The target is a bacterial universal stress protein.

Target sequence: MVQMKKILCAVDFSEASKEVASYAAYLAKGLNAEILVLYVAPSLSQYVGFHVPPSSIESFVKEIVAGADKSMESFLGEQFKDVNARGEVVTGYAAEEILNIAAEEKVELIVMGTHGRRGIDRILFGSVAERVVKNAQCPVLTVRPGASYA

Starting binder sequence: ESEIEKQYKQLVKIVSDKDIAKKLKKTVKNDEDLEEFLETYLDPDVVEYLYSIMPYFLMFLFMVFGIFARNLITEKTAIKGFKILYDALEKAQQ

Computed backbone of the complex, before any changes:
């Protein structure tokens, strides 16, 4: 028998994340499930080896996290009203952190967006969604934000 | 002025100029490709130079513009990111 009482919703705070969140919220209400909303800020640790002081990287990442914390607060209040939801901002590589936290929290569903085949993240880092789908230990619901909404 | 310094100044201008920064942020929200946007405002020789030195620097650049466009950081913080890139590039040329 399938159980879905814990859902992870990965967001990047783009306009597309609102559609992703709406699907996650709808499912959480129907299933009486809790949601962990996750944003993964870049760790940038790979840049330390290019003569960049570690303190400069750490300071820069801290500012990204601070901005993400504020965005998360607003996002939860707007998108997950009347849903048992909490937010978490972590640093790392997006697919890796999503998979690790999903396993650690024993989530039973991952909800995330796709960006199609466009954007520099696709060219340089590959698709986060592809890596998550291939390696997740639970079902993954991918949401493609699209022109079909008008 | 050096090629690196010229590139740094152009990056600062993109986030500091209100009209350019507004158009950049609209680009993310309207599914416009960030690469296409930057090709409009950066000299093709600058883009080719950054790519030829180290792909990681280009990745860093696009990451900074992406999080700036999503309002996760201010223009001041974006400039701090560009300064990190500038310092790394200047050291690499020594």

All structures and outcomes here are computed by a structural model, so they are plausible predictions that no experiment has checked.

What happens when the starting binder, which serves as the template, takes L72S, A88G and K91F? The design ranks far worse, and the model cannot place it reliably. In the template, loop residue Leu72 rests on target Phe13, while in helix 6 Ala88 grazes target Phe50 and Val52, and Lys91 lies against target His51. Serine gives up a hydrophobic contact and glycine tends to loosen a helix, but the blame cannot be divided.

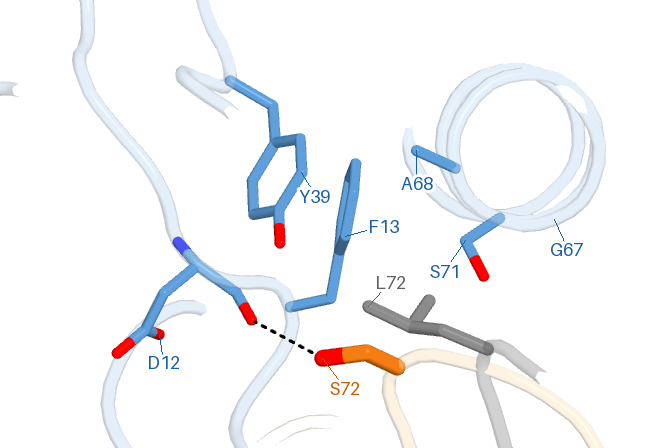
L72S beside target Phe13 and Tyr39, with the old side chain gray, the new one orange and target residues blue. Only one of the repeated predictions is pictured each time, with dashes for its possible hydrogen bonds; a bond that most other predictions lack is treated as absent in the text.

How does the template fare with F62L, L72F and I84T? It scores far below its original form, with no dependable binding position. Binder Phe62, in helix 5, normally touches target Ile120, and Ile84, in helix 6, covers target Val52, Ser56 and Phe60. Polar threonine may suit that largely hydrophobic patch poorly, and a ring at 72 may crowd target Phe13.

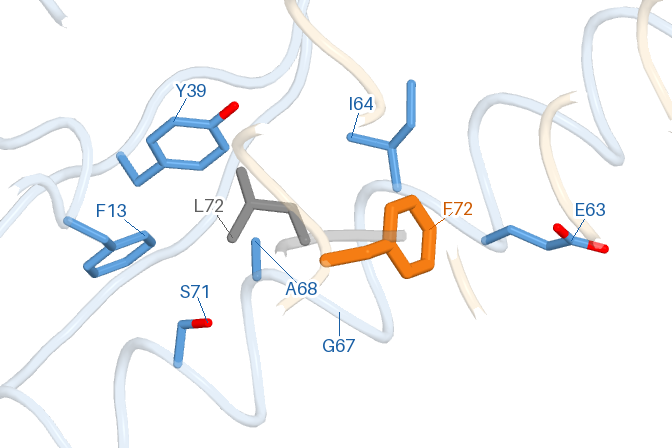
L72F among target Phe13, Tyr39 and Ile64.

What do D33F and R70Y do together? They are predicted to be very damaging, and no convincing complex forms. Binder Asp33, in helix 3, has no lasting target contact to lose. Arg70, in helix 5, hydrogen-bonds to the backbone of target Asp12 and lies along Phe13 and Ser14, an arrangement that a rigid tyrosine ring may fit badly.

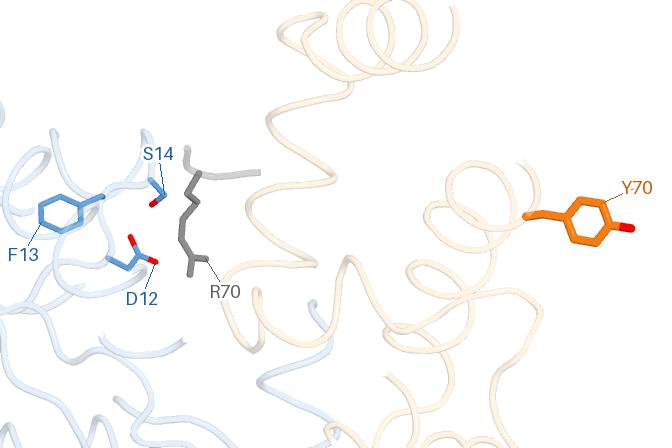
R70Y laid onto the template's pose, near target Asp12, Phe13 and Ser14.

What follows from F60N and V64E in helix 5? The design is expected to be a much weaker binder, and its placement becomes uncertain. Binder Phe60 sits against target Tyr47 and Phe60 and shares a backbone hydrogen bond with Tyr47, while binder Val64 also touches target Phe60. An amide and an acid probably make poor covers for these aromatic rings.

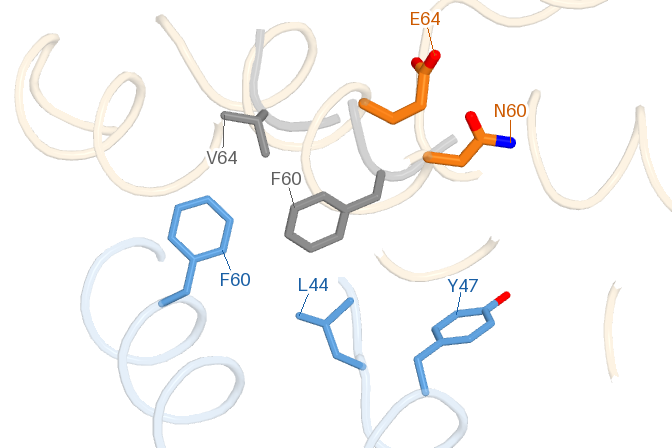
F60N and V64E with target Leu44, Tyr47 and Phe60.

How does a design with E35I, Y56W and R70D compare? It ranks far below the template. In the binder, Trp56 keeps the tyrosine's contacts with target Tyr47 and Phe50, but Ile35 loses a faint touch on target Ile120. Asp70 stays on target Ser14 and gains a salt bridge to Arg117, while leaving Asp12 and Phe13. The binder shifts and its Phe57 comes off target Phe50, losses that the new bridge apparently cannot offset.

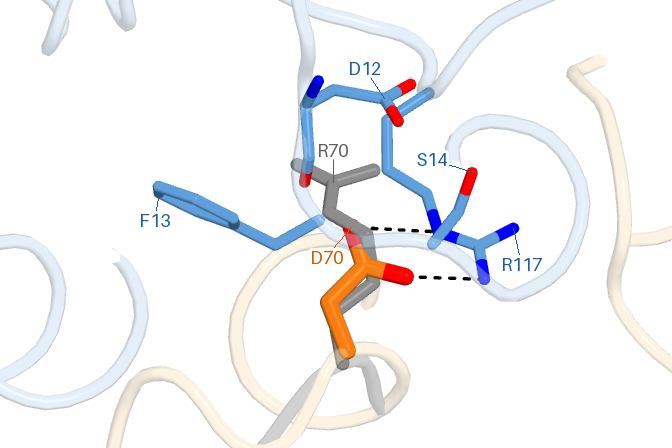
R70D with target Asp12, Phe13, Ser14 and Arg117.

What is the effect of Y56I, M63L and T77H? The modelled interaction gets much weaker, leaving no trustworthy arrangement to inspect. In the template, Tyr56 lies on target Tyr47 and Phe50, Met63 reaches target Pro42, Leu44 and Phe60, and Thr77 touches target Phe60 and hydrogen-bonds to target Glu63. Leucine's shorter reach or histidine's bulk in helix 6 could be responsible.

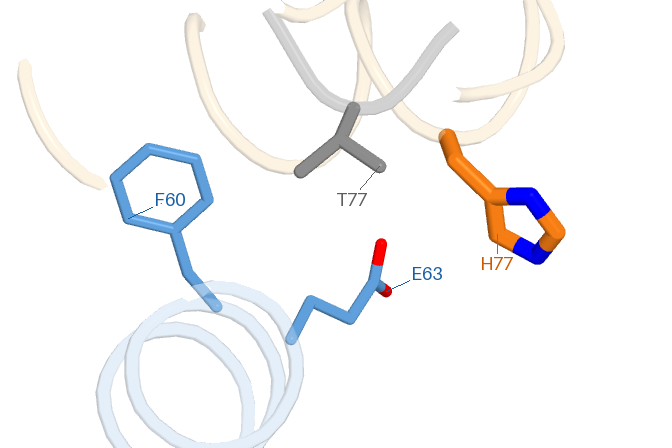
T77H laid onto the template's pose, beside target Phe60 and Glu63.

Where does a design with E35G, R70K and G81F rank? It falls far below the template. Binder Lys70 forms a salt bridge with target Asp12 but gives up the arginine's backbone hydrogen bond and its packing on Phe13 and Ser14. Binder Phe81 presses on target Phe60, Ile67 gains target Pro42, and Gly35 only brushes target Asp121. The gains do not explain so large a drop, though the lost packing or a glycine within helix 3 might.

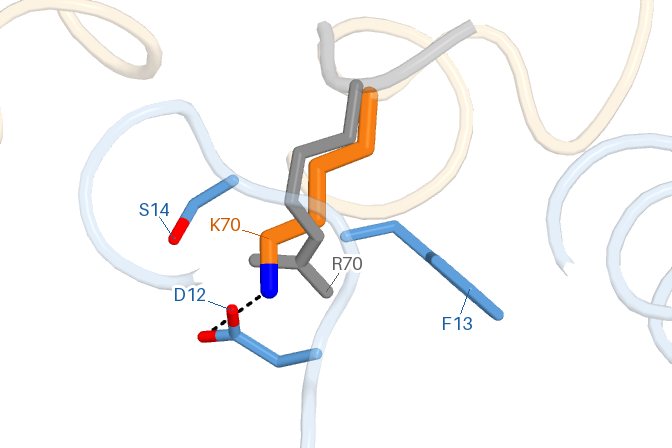
R70K near target Asp12, Phe13 and Ser14.

What comes of L58F and A88V? They are predicted to be tolerated, ranking about level with the template, which is kept. Binder Val88 settles against target Phe50 and Val52, which alanine only grazes, while Phe58 loses leucine's marginal contact with target Leu124. Either both effects are small or they cancel.

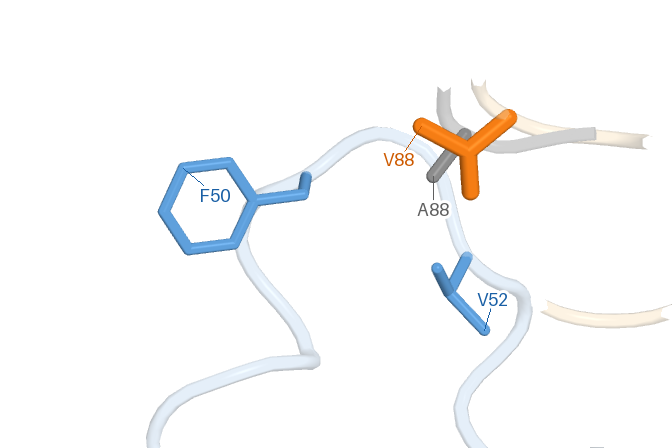
A88V beside target Phe50 and Val52.

How does the model respond to M63E and T77V? The design ranks better and becomes the template. Binder Glu63 keeps methionine's contacts with target Pro42 and Leu44, leaves target Phe60, and adds a hydrogen bond to Tyr47 and a salt bridge to Arg117. Glutamate plausibly suits this site because its carbon stem can pack while its charged tip finds partners. Binder Val77, shaped much like threonine, still touches target Phe60 and Glu63 without the hydrogen bond. The binder also shifts, losing some contact with target Phe50 and gaining some with Val48 and Leu124, so neither mutation earns sole credit.

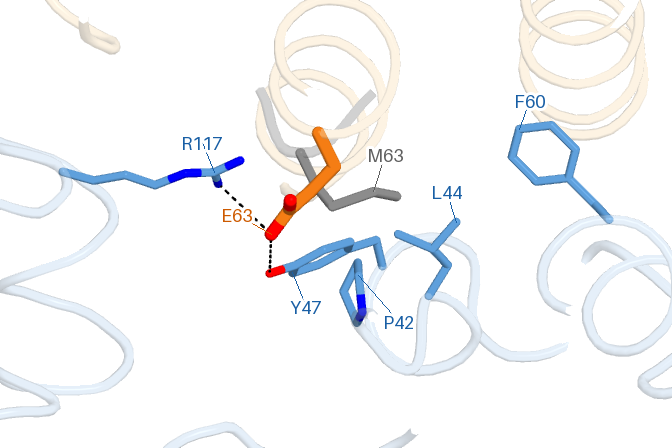
M63E among target Pro42, Leu44, Tyr47, Phe60 and Arg117.

What if this template receives I73H, V77F and G81F? The design scores far below it and has no reliable docked position. Binder Ile73 normally rests on target Ile64, and Val77 and Gly81 both face target Phe60. Two added rings probably overfill that space, while histidine makes the loop contact more polar.

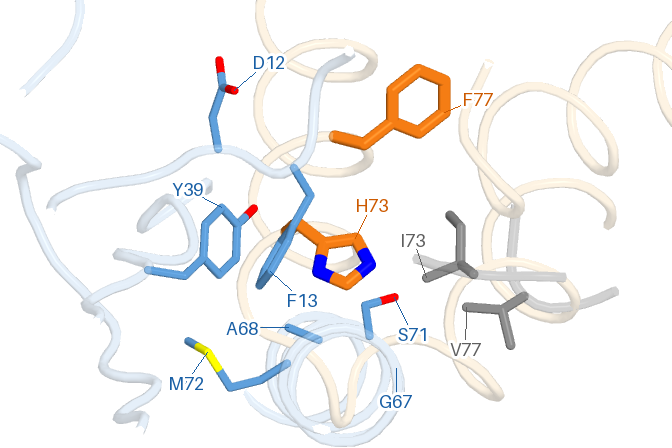
V77F and I73H laid onto the template's pose, with target Phe13, Tyr39 and Ala68.

What do E32I, M59L and L85H bring? The design is expected to bind far more weakly, and the model settles on no clear complex. Binder Met59, in helix 5, spans target Tyr47, Ile120, Asp121, Leu124 and Phe125, whereas Glu32 and Leu85 only skim target Arg118 and Val48. Those contacts do not identify a cause, and histidine at 85 might instead disturb the binder's own packing.

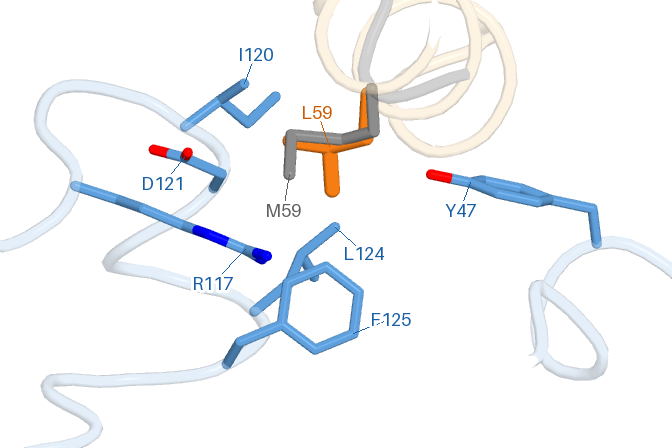
M59L with target Tyr47, Ile120, Leu124 and Phe125.

How do M59E, R70T and L72V change the picture? The modelled interaction gets stronger, and this design is the new template. Binder Thr70 gives up the hydrogen bond to target Asp12 but packs on both Phe13 and Ser14. Val72 keeps target Phe13 and trades Tyr39 for Gly67 and Ala68, while Glu59 touches only target Ile123. As the binder shifts, its Phe60 regains a backbone hydrogen bond with target Tyr47, and its Glu63 leaves target Leu44 and bonds to the backbone of Ile120. Compact side chains at 70 and 72 may allow better seating, and methionine at 59 appears dispensable.

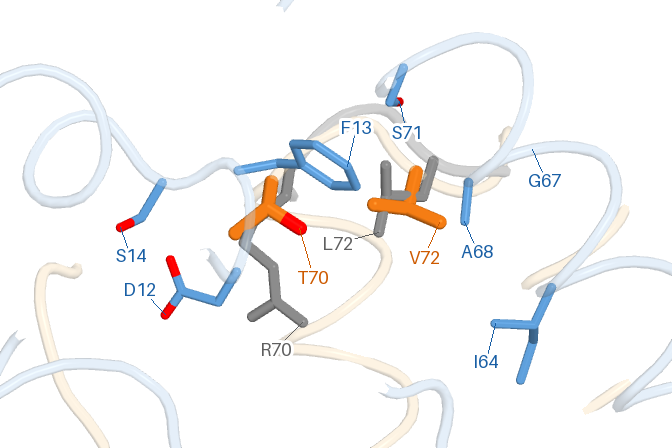
L72V and R70T with target Phe13, Ser14, Gly67 and Ala68.

What is predicted for S16E, K29R and Y56I? The design scores about level with the template, which stays. Binder Glu16 and Arg29 make no lasting target contact. Ile56 packs on target Tyr47 and Phe50 without the earlier backbone hydrogen bond, so tyrosine seems replaceable here. Other contacts lapse with little net effect, including binder Asp31's salt bridge to target Arg117.

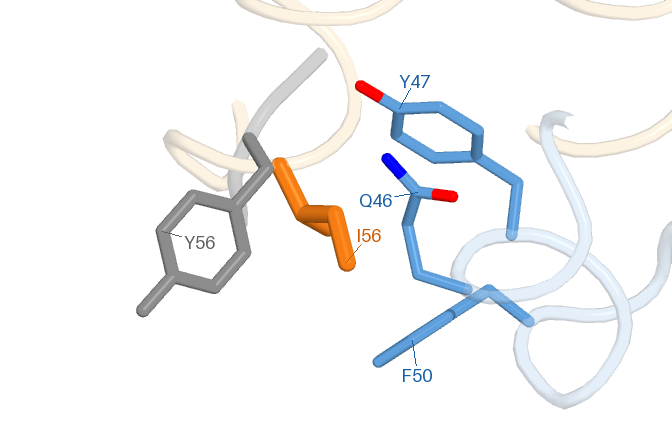
Y56I beside target Gln46, Tyr47 and Phe50.

How does helix 5 take E59I, F60M and I67V? The design ranks worse than the template. Binder Met60 holds on to target Tyr47 but no longer reaches target Phe60. Ile59 moves onto target Ile120 and Leu124, Val67 retains target Pro42 and Ile64, and binder Val72 slips from target Phe13 to Ile64. Losing the ring at 60 is a plausible cause, though it is not tested alone.

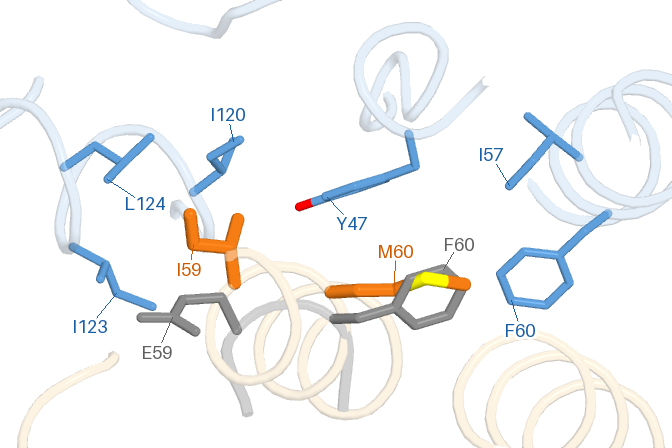
F60M and E59I with target Tyr47, Phe60, Ile120 and Leu124.

What about E59Q, F62I and T70V? These are predicted to be tolerated, with no real gain, and the template stands. Binder Val70 packs on target Phe13 and Ser14 just as threonine does, suggesting that shape matters more than the hydroxyl. Gln59 touches target Tyr47 and Ile120, and Ile62 loses a backbone hydrogen bond with target Arg117. Binder Phe60 also parts from target Phe60, so that contact alone is evidently not decisive.

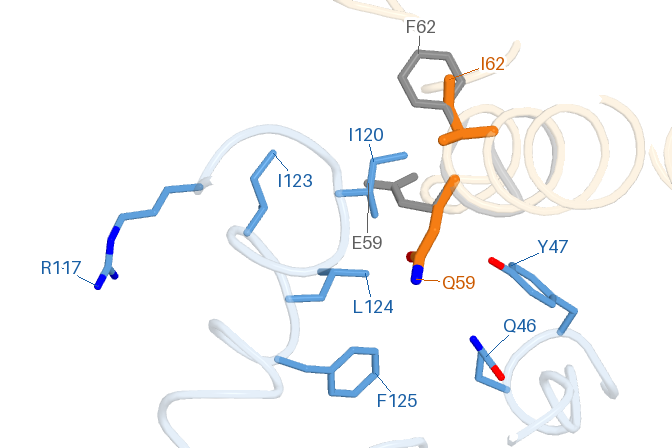
E59Q and F62I near target Tyr47, Arg117 and Ile120.

How does a design carrying F60I, K80R and A92T score? It lands far below the template. Binder Ile60 touches target Tyr47 and Ile120 but loses target Phe60 and the backbone hydrogen bond. Arg80, in helix 6, keeps lysine's salt bridge to target Glu63 without its packing, and Thr92 loses a light touch on target His51. The binder moves, with Asp31 and Phe62 losing their bonds to target Arg117, perhaps because isoleucine seats it differently from a flat ring.

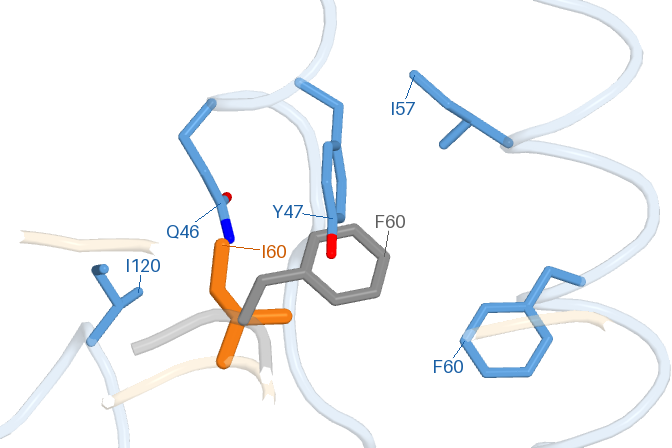
F60I with target Tyr47, Phe60 and Ile120.

What results from Y56D, F60L and K80H? The modelled interaction gets far weaker. Binder Asp56 and Leu60 still touch target Tyr47, but both backbone hydrogen bonds to it disappear, as does the contact from 60 to target Phe60. Binder His80 meets that ring instead and offers target Glu63 a hydrogen bond in place of a salt bridge. The binder shifts, probably because its hold on Tyr47 and its charge pairing weaken together.

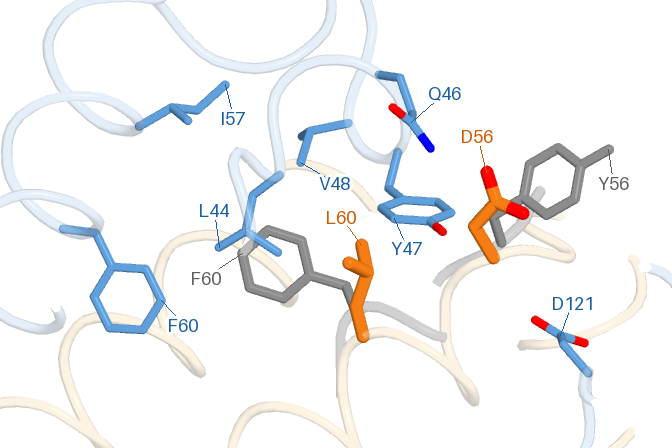
F60L and Y56D around target Tyr47, Val48 and Phe60.

What do G66F, I67L and A69I do in helix 5? They are predicted to be advantageous, and the design replaces the template. Binder Phe66 packs against target Arg117, which glycine scarcely reaches. Aromatic rings pair well with arginine, and replacing glycine may also steady the helix. Leu67 keeps target Pro42 and Ile64, while Ile69 has no lasting target contact. In helix 3, Asp31 gains a backbone-to-backbone hydrogen bond with target Arg117, and Glu32 a salt bridge to target Arg122. Together these seem to outweigh the contacts that binder Glu59, Phe62 and Glu63 lose with target Ile123, Arg117 and Ile120, respectively.

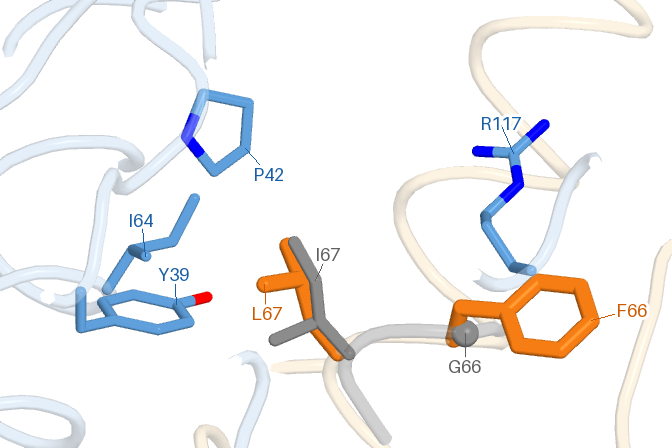
I67L and G66F with target Pro42, Ile64 and Arg117.

That design is the best overall. It carries M59E, M63E, G66F, I67L, A69I, R70T, L72V and T77V, ranks far above the starting binder, and has a confidently predicted interface.

Its sequence is: ESEIEKQYKQLVKIVSDKDIAKKLKKTVKNDEDLEEFLETYLDPDVVEYLYSIMPYFLEFLFEVFFLFITNVITEKVAIKGFKILYDALEKAQQ

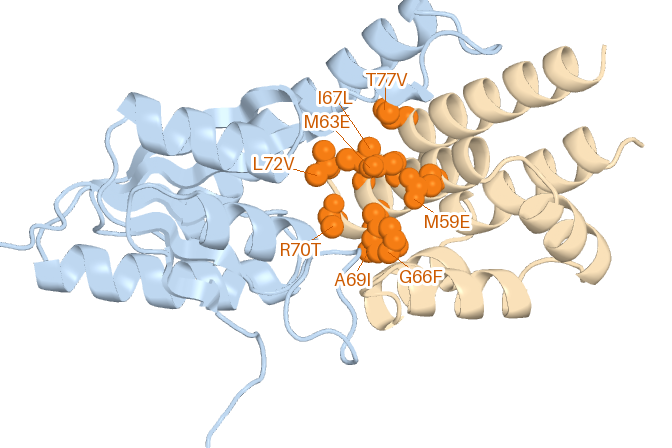
The final complex, with the target pale blue, the binder pale orange and side chains that differ from the start as orange spheres.

The predictions favor a binder that covers the target's hydrophobic surface and matches the charges around it. Target Tyr47 is met by binder Phe60 and Tyr56, though isoleucine is tolerated at 56. Target Phe60 takes binder Val64, Val77 and Ile84, while binder Leu67, Val72 and Ile73 gather around target Ile64. Compact threonine or valine at binder position 70 suits target Phe13 and Ser14.

Among the charges, target Arg117 is best served by acids at binder positions 31 and 63 and a ring at 66. Target Arg122 pairs with binder Glu32, and target Glu63 with binder Lys80.

The predictions discourage replacing binder Phe60 or Lys80, putting bulky rings at 70, 72, 77 or 81, and placing polar side chains at 64, 73 or 84. These warnings all come from combined mutations, so each is tentative. An added salt bridge does not by itself improve a design, and the predictions favor one that leaves the neighboring packing largely in place.